The target was a fibronectin type-III domain-containing protein from Cyclorrhapha.

Target sequence: VPSQPSNFRATDIGETAVTLQWSRPTHSSENIVHYELYWNDTYANQDHHKRISNTESYTLDGLYPDTLYYIWLAARSQRGEGATTPPIPVRTKQYGKHF

Starting nanobody, numbered sequentially along the chain: QVQLQESGGGLVQPGGSLRLSCAASGRNINIPISSWFRQAPGKEREFVATASKDGEYTFYADSVQGRFTVSRDNAKNTVYLQMNSLKPEDTAVYYCAILVRLSRSIYKLYWGQGTQVTVSS

Predicted structure:
């Protein structure tokens, strides 16, 4: 299974969406098929998951404003899901803070 | 499986200080992120502070910036919230929330029972 994706971070934080970026695993001898994105919604205390295509950027939308989320990512090969990144905390912006 | 024990709350005068503790019990606990929230009577729970284990991510609500500081003692599986220059507006039940790694790809958020902080003369 793959090692964790590299340099996983939030690069644009909006009110209801967060753009995430990363690099493929550094010691990957396996072909990456998908990525598995996970987040915890601290407002509702709910865990969420989405399978995303083989890319190095993704915009997670449908989020609540002014809300703390924990987000983590794993690569998936034909052998299965690899190790996750450490989770990162991301707090969406308050409604109306576009200035 | 994981239980949190919050302590350190109480009654304090405006301008005073308190240090909240949140101790996690359990075997081989891995806590990559801890956070603090508070809820005043009649209000929704609000974010106070968060910190990652290695300190890479540390940020605070605007209302507490410069007055509150998060820290941790990994040997004791304990996270702290140092609250200085307390104001009546800080009166609330304070909750710690810790994200625990249960397996390779599974994390779970645990909440403490809350500790009351009252700031009044």
């Amino acid at each position: 299974v793959p090692s964790q994706p590299s340099n996983f971070r939030a690069t644009d934080i909006g009110e209801t969406a967060v753009t995430l970026q990363w690099s493929r695993p550094t010691h990957s001898s396996e072909n990456i098929v998908h990525y598995e994105l996970y987040w915890n919604d601290t407002y509702a205390n709910q865990d969420h998951h989405k399978r995303i295509s083989n890319t190095e950027s993704y915009t997670l939308d449908g989020l609540y404003p002014d809300t703390l989320y924990y987000i983590w990512l794993a690569a998936r090969s034909q052998r299965g899901e690899g190790a996750t990144t450490p989770p990162i905390p991301v707090r969406t912006k308050q409604y109306g803070k576009h200035f | 499986q994981v239980q949190l024990q919050e302590s350190g709350g109480g009654l304090v005068q405006p301008g005073g200080s308190l240090r909240l503790s949140c101790a996690a019990s359990g075997r081989n606990i891995n806590i990559p992120i801890s956070s603090w929230f508070r809820q005043a009577p009649g209000k929704e729970r609000e974010f106070v502070a968060t910190a990652s284990k290695d300190g890479e991510y540390t940020f605070y609500a605007d209302s507490v910036q410069g007055r509150f500081t998060v820290s941790r003692d990994n040997a004791k599986n304990t996270v702290y919230l140092q609250m200085n220059s307390l104001k009546p507006e800080d009166t609330a039940v304070y909750y710690c929330a810790i994200l625990v790694r249960l397996s390779r790809s599974i994390y779970k958020l645990y909440w403490g029972q809350g500790t009351q902080v009252t700031v009044s003369s």

Every structure and binding outcome described here came from a prediction model, and none was measured.

The first candidate put serine in place of the nanobody's Ile33 and arginine in place of its Ser105, and predicted affinity was far lower. Ile33, in CDR1, had lain against the target's Tyr70, Pro87, Ile88 and Pro89, while Ser105, in CDR3, had hydrogen-bonded to the target's Trp72 and Glu81. The variant could not be placed reliably. Stripping a hydrophobic side chain from that nonpolar patch was a plausible cause, though the bulky arginine could also have contributed.

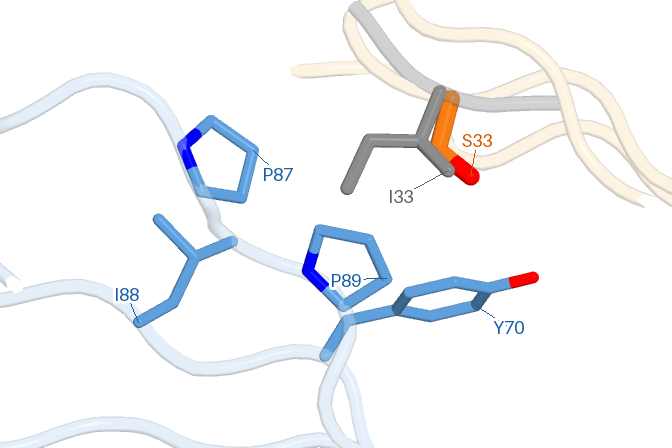
Serine in place of Ile33, laid onto the earlier pose, with the old side chain gray, the new one orange and target Tyr70, Pro87, Ile88 and Pro89 blue. Here and below, any dashes link polar atoms that lie close in one sampled model; the text counts only contacts that most of the models share.

With leucine in place of Ser35 and histidine in place of Ser105, the nanobody was expected to be a much weaker binder. Ser35, in CDR1, had formed a hydrogen bond to the target's Tyr70, which a leucine side chain cannot do. Both swaps also added bulk, but without a trustworthy pose neither could be singled out. The starting design remained the incumbent.

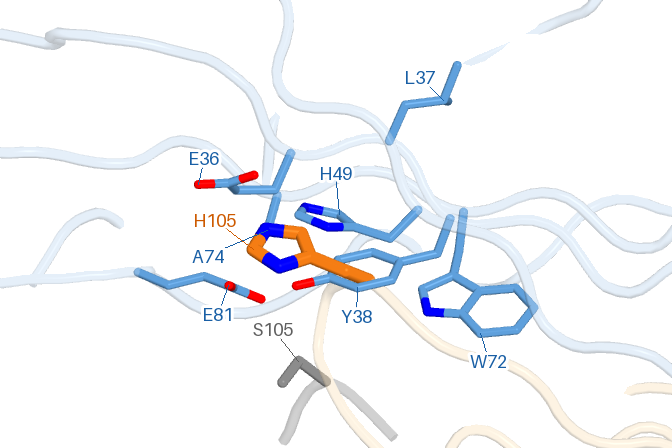
Histidine in place of Ser105, laid onto the earlier pose, with target residues including Trp72, Ala74 and Glu81.

Threonine in place of Ser52, in CDR2, gave higher predicted affinity. The serine had made no lasting contact, whereas the threonine rested against the target's Pro89. Its extra methyl group probably reached the nonpolar proline ring while the hydroxyl was preserved. This candidate became the incumbent.

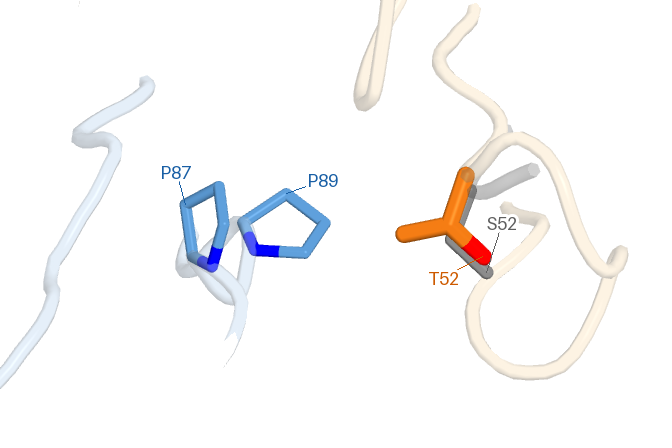
Threonine in place of Ser52, with target Pro87 and Pro89.

The next candidate had methionine in place of Pro32 and phenylalanine in place of Tyr107, and it was expected to be a stronger binder. Position 32, in CDR1, still met the target's Pro87, and position 107, in CDR3, still lay against Trp72 and Pro87. The nanobody's Leu109 lost touch with target Thr42. These contacts did not explain the gain, although a ring without a hydroxyl may be easier to bury beside tryptophan and proline. Both swaps were carried forward.

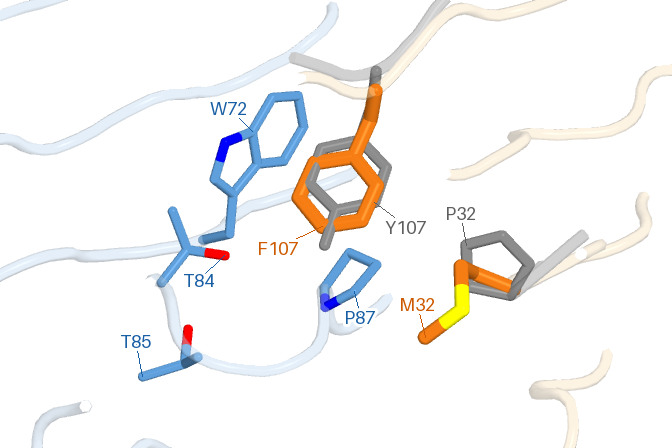
Phenylalanine in place of Tyr107 and methionine in place of Pro32, with target Trp72, Thr84, Thr85 and Pro87.

Predicted affinity was essentially unchanged with threonine in place of Ser105. In the incumbent, this serine only grazed the target's Trp72, Glu81 and Thr84. The threonine settled against Thr84, as did the nanobody's Phe107, but these additions apparently counted for little, and the serine stayed.

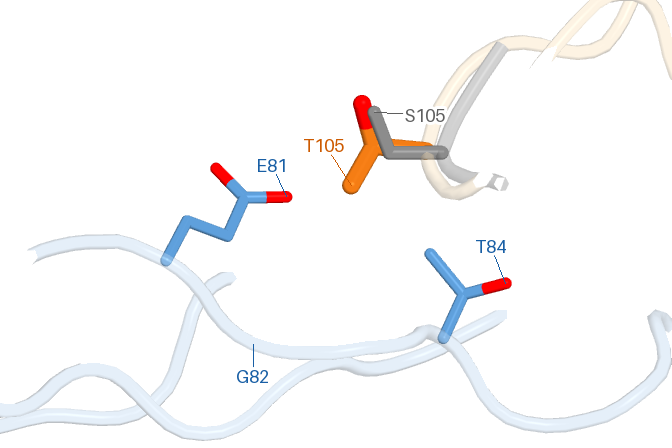
Threonine in place of Ser105, with target Glu81, Gly82 and Thr84.

Leucine in place of both Thr50 and Tyr57, in CDR2, made for a much weaker predicted binder. Leu50 kept the threonine's contacts with target Leu68 and Pro89, but Leu57 failed to hold Ile88 and Pro89 as the tyrosine had. The nanobody's Ile33 also left Ile88, and its framework Phe37 left Thr42 and Leu68, while its Leu109 and Trp111 picked up target Asn45. Losing the tyrosine's broad ring seemed a likely cost, though a larger residue at 50 might also have shifted the fit.

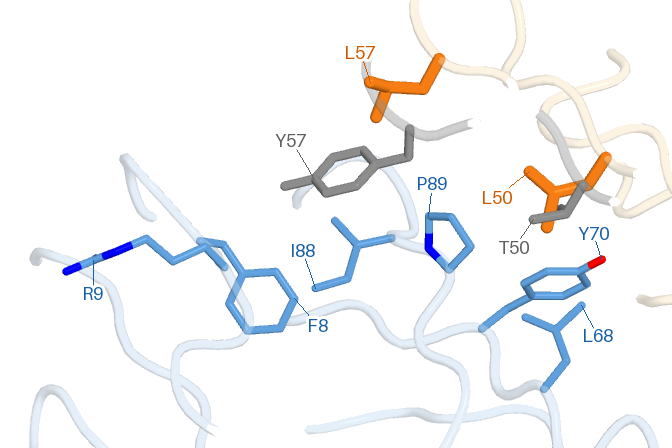
Leucine in place of Thr50 and Tyr57, with target residues including Leu68, Tyr70, Ile88 and Pro89.

Another candidate combined proline in place of Met32 with threonine in place of Ser105, and it was expected to bind about as well as the incumbent. Proline met the target's Pro87 as methionine had, Thr105 again touched Thr84, and the nanobody's Arg104 gained hydrogen bonds to the backbone of Glu81 and Gly82. Neither swap was kept. Since Thr105 alone had been neutral, methionine seemed to offer little over proline, which pointed indirectly to Phe107 as the source of the earlier gain.

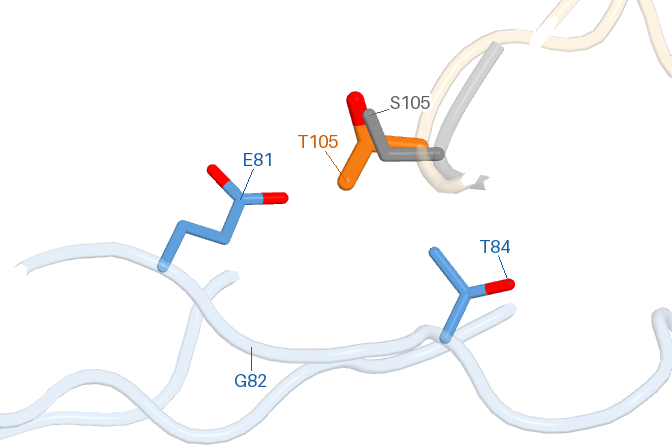
Threonine in place of Ser105, with target Glu81, Gly82 and Thr84.

With aspartate in place of Ser105 and tryptophan in place of Phe107, predicted affinity was much lower. The aspartate only brushed the target's Ala83 and Thr84, while the tryptophan kept Trp72 and Pro87 and added Pro86. Elsewhere the nanobody's Met32 lost Pro87, its Leu109 lost Asn40, and its Arg45 lost a hydrogen bond to the Thr42 backbone. The larger ring may have nudged the interface out of register, or the new negative charge may have sat badly near target Glu81.

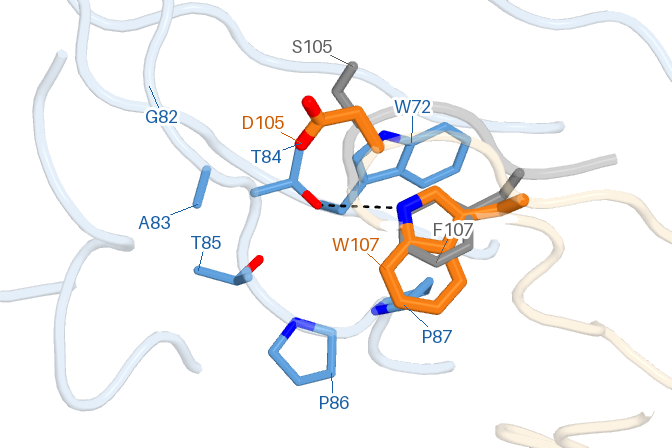
Tryptophan in place of Phe107 and aspartate in place of Ser105, with target residues including Trp72, Thr84, Pro86 and Pro87.

Tryptophan in place of Ile33, on its own, was expected to give a far weaker binder. No dependable pose emerged to replace the isoleucine's fit among target Tyr70, Pro87, Ile88 and Pro89. Taken with the earlier serine candidate, this suggested a site that needed a hydrophobic side chain of the right size, with an indole too large to fit.

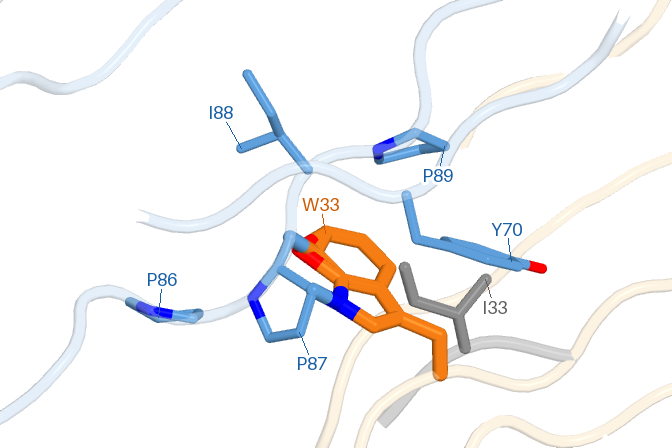
Tryptophan in place of Ile33, with target Tyr70 and Pro86 through Pro89.

Phenylalanine in place of Leu99 and threonine in place of Ile106, both in CDR3, brought higher predicted affinity. The leucine had touched the target's Tyr70 and Pro87, and the phenylalanine kept these while reaching Asn40 and Trp72. Position 106 made no persistent contact before or after. Nearby, the nanobody's Leu109 traded Asn40 for Thr42 and Asn45, while its Met32 gained Pro86 and its Phe37 lost Thr42. A ring filling the space between the target's aromatics was the likelier explanation, though the swaps were not tested apart. Both entered the new incumbent.

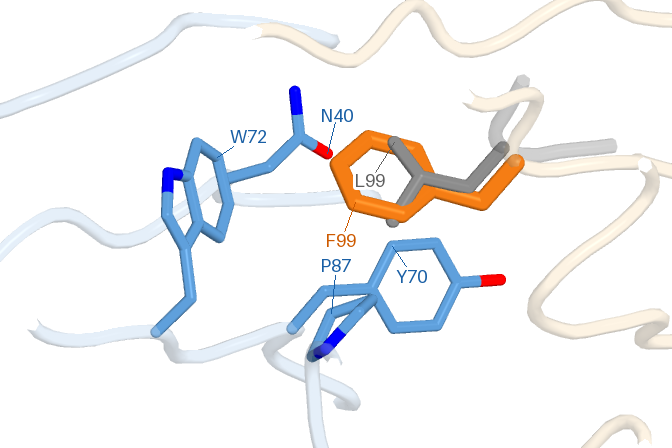
Phenylalanine in place of Leu99, with target Asn40, Tyr70, Trp72 and Pro87.

Valine in place of Leu109, in CDR3, was expected to make a weaker binder. Leucine had spanned the target's Thr42, Asn45 and Tyr70. Valine kept Tyr70 but otherwise met only Asn40, which the nanobody's Phe99 no longer touched. The shorter side chain probably lacked the reach, and new contacts from the nanobody's Phe37 and Trp111 to Thr42 did not compensate.

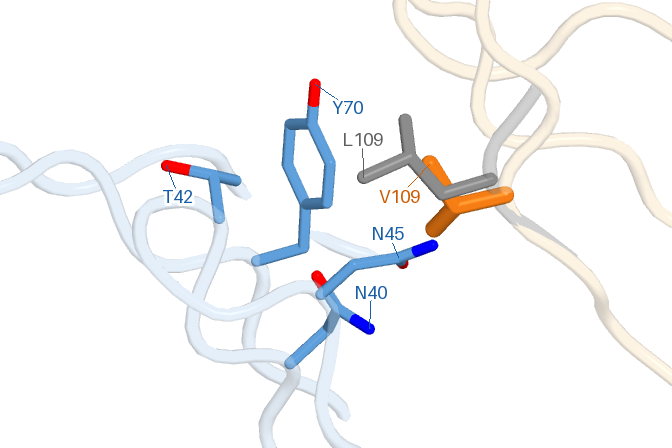
Valine in place of Leu109, with target Asn40, Thr42, Asn45 and Tyr70.

Predicted affinity was far lower with glycine in place of Ser35 and isoleucine in place of Leu109. Glycine gave up the hydrogen bond to target Tyr70, which bonded to the nanobody's Thr50 instead. Isoleucine touched only Asn40, and the nanobody's Phe59 came away from Leu68 and Arg91. Either swap could have unsettled the interface, but the isoleucine's contacts hinted that leucine's shape mattered as well as its size.

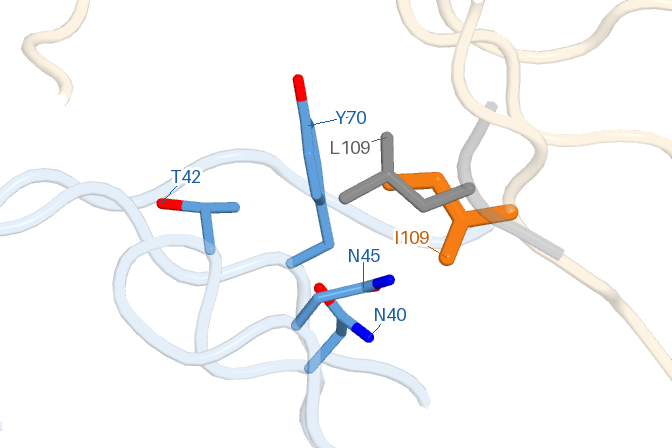
Isoleucine in place of Leu109, with target Asn40, Thr42, Asn45 and Tyr70.

A candidate with alanine in place of Ser35 and arginine in place of Leu109 was expected to be a much weaker binder. Alanine scarcely reached target Tyr70, which again turned to the nanobody's Thr50. Arginine hydrogen-bonded to the target's Asn40 and Asn45 but gave up leucine's contacts with Thr42 and Tyr70. The nanobody's Ile33 slipped off Ile88 and Pro89, and its Phe59 off Leu68. The new polar bonds apparently could not pay for the lost hydrophobic contact.

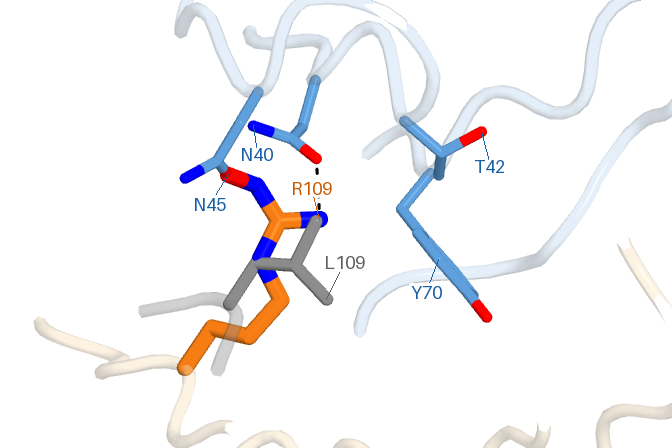
Arginine in place of Leu109, with target Asn40, Thr42, Asn45 and Tyr70.

Leucine in place of Phe107 lowered predicted affinity. It touched the same target residues, Trp72 and Pro87, and the nanobody's Arg101 even gained hydrogen bonds to Thr84 and the Thr85 backbone. The contacts alone therefore did not explain the drop. A flat ring probably covered the tryptophan and proline better than a branched aliphatic chain could.

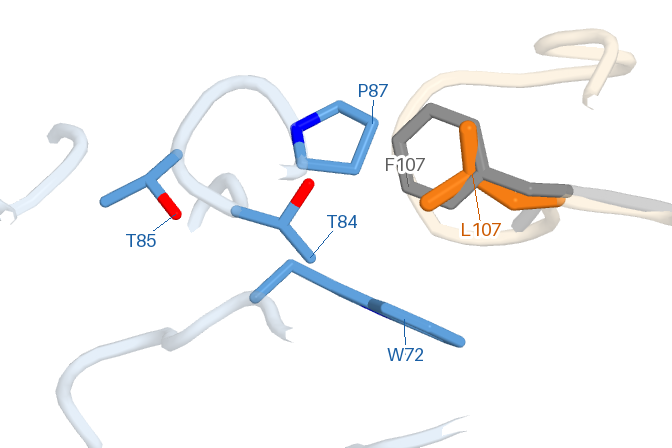
Leucine in place of Phe107, with target Trp72, Thr84, Thr85 and Pro87.

With asparagine in place of Phe107, the nanobody was expected to be a weaker binder. The asparagine hydrogen-bonded to target Thr84, as did the nanobody's Arg101, but it abandoned Trp72 and Pro87. The nanobody's Phe99 also lost Asn40, and its Leu109 lost Thr42 and Asn45. Polar bonds seemed a poor exchange for covering that nonpolar surface, and Phe107 stayed.

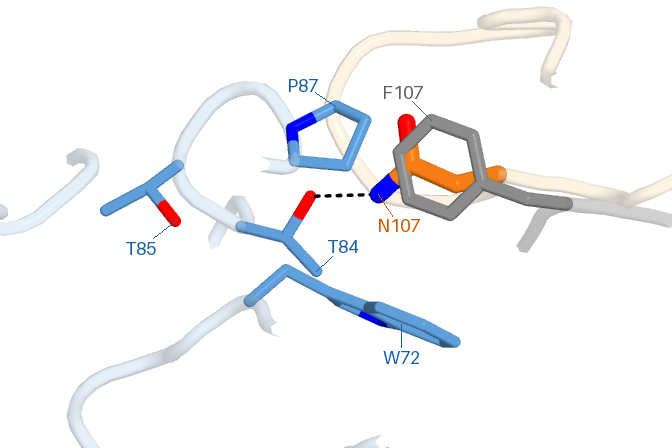
Asparagine in place of Phe107, with target Trp72, Thr84, Thr85 and Pro87.

Tyrosine in place of Ser35, together with histidine in place of Phe99, gave far lower predicted affinity. The serine had bonded to target Tyr70, and the phenylalanine had nestled among Asn40, Tyr70, Trp72 and Pro87. The variant's position on the target was too uncertain to read new contacts. Crowding at 35 and a more polar ring at 99 were both plausible causes.

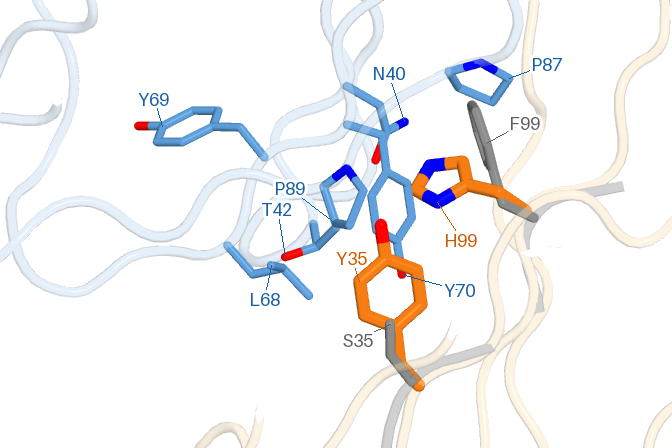
Histidine in place of Phe99 and tyrosine in place of Ser35, laid onto the earlier pose, with target residues including Asn40, Tyr70 and Pro87.

The best design overall was the remaining incumbent, which differed from the start by Met32, Thr52, Phe99, Thr106 and Phe107. Its interface was modelled with confidence, and it was expected to be a far stronger binder than the starting nanobody.

Final sequence: QVQLQESGGGLVQPGGSLRLSCAASGRNINIMISSWFRQAPGKEREFVATATKDGEYTFYADSVQGRFTVSRDNAKNTVYLQMNSLKPEDTAVYYCAIFVRLSRSTFKLYWGQGTQVTVSS

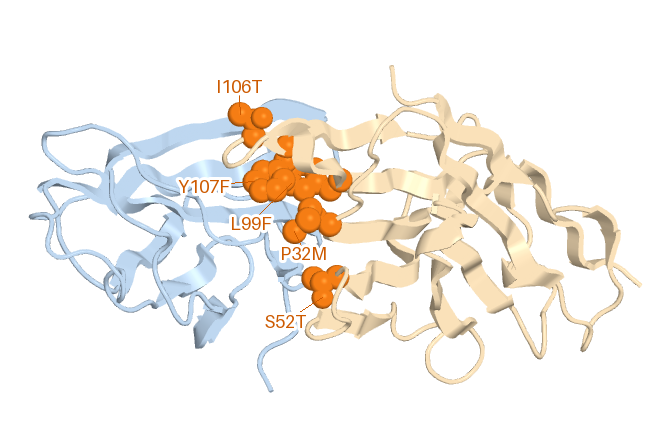
The whole final complex, with the target pale blue, the nanobody pale orange and the side chains that differ from the start as orange spheres.

The predictions favored closely fitted, mostly hydrophobic cover for the target's Leu68, Tyr70, Trp72 and the stretch from Pro87 to Pro89. On the nanobody, that meant isoleucine at 33, phenylalanine at 107 and probably at 99, leucine at 109, and threonine at 52 against Pro89. The nanobody's Phe37, Phe47, Thr50, Tyr57 and Phe59 completed the surface over target Leu68, Ile88, Pro89 and Arg91. Ser35 and its hydrogen bond to target Tyr70 looked worth keeping, since every candidate that replaced it fared far worse, though always alongside a second swap. Position 32 accepted proline or methionine, and 105 accepted serine or threonine, while bulky or charged residues at 105 appeared only in much weaker predicted binders. The predictions argued against oversized rings at 33 and possibly 107, against smaller side chains at 107 or 109, and against trading hydrophobic contact for extra hydrogen bonds.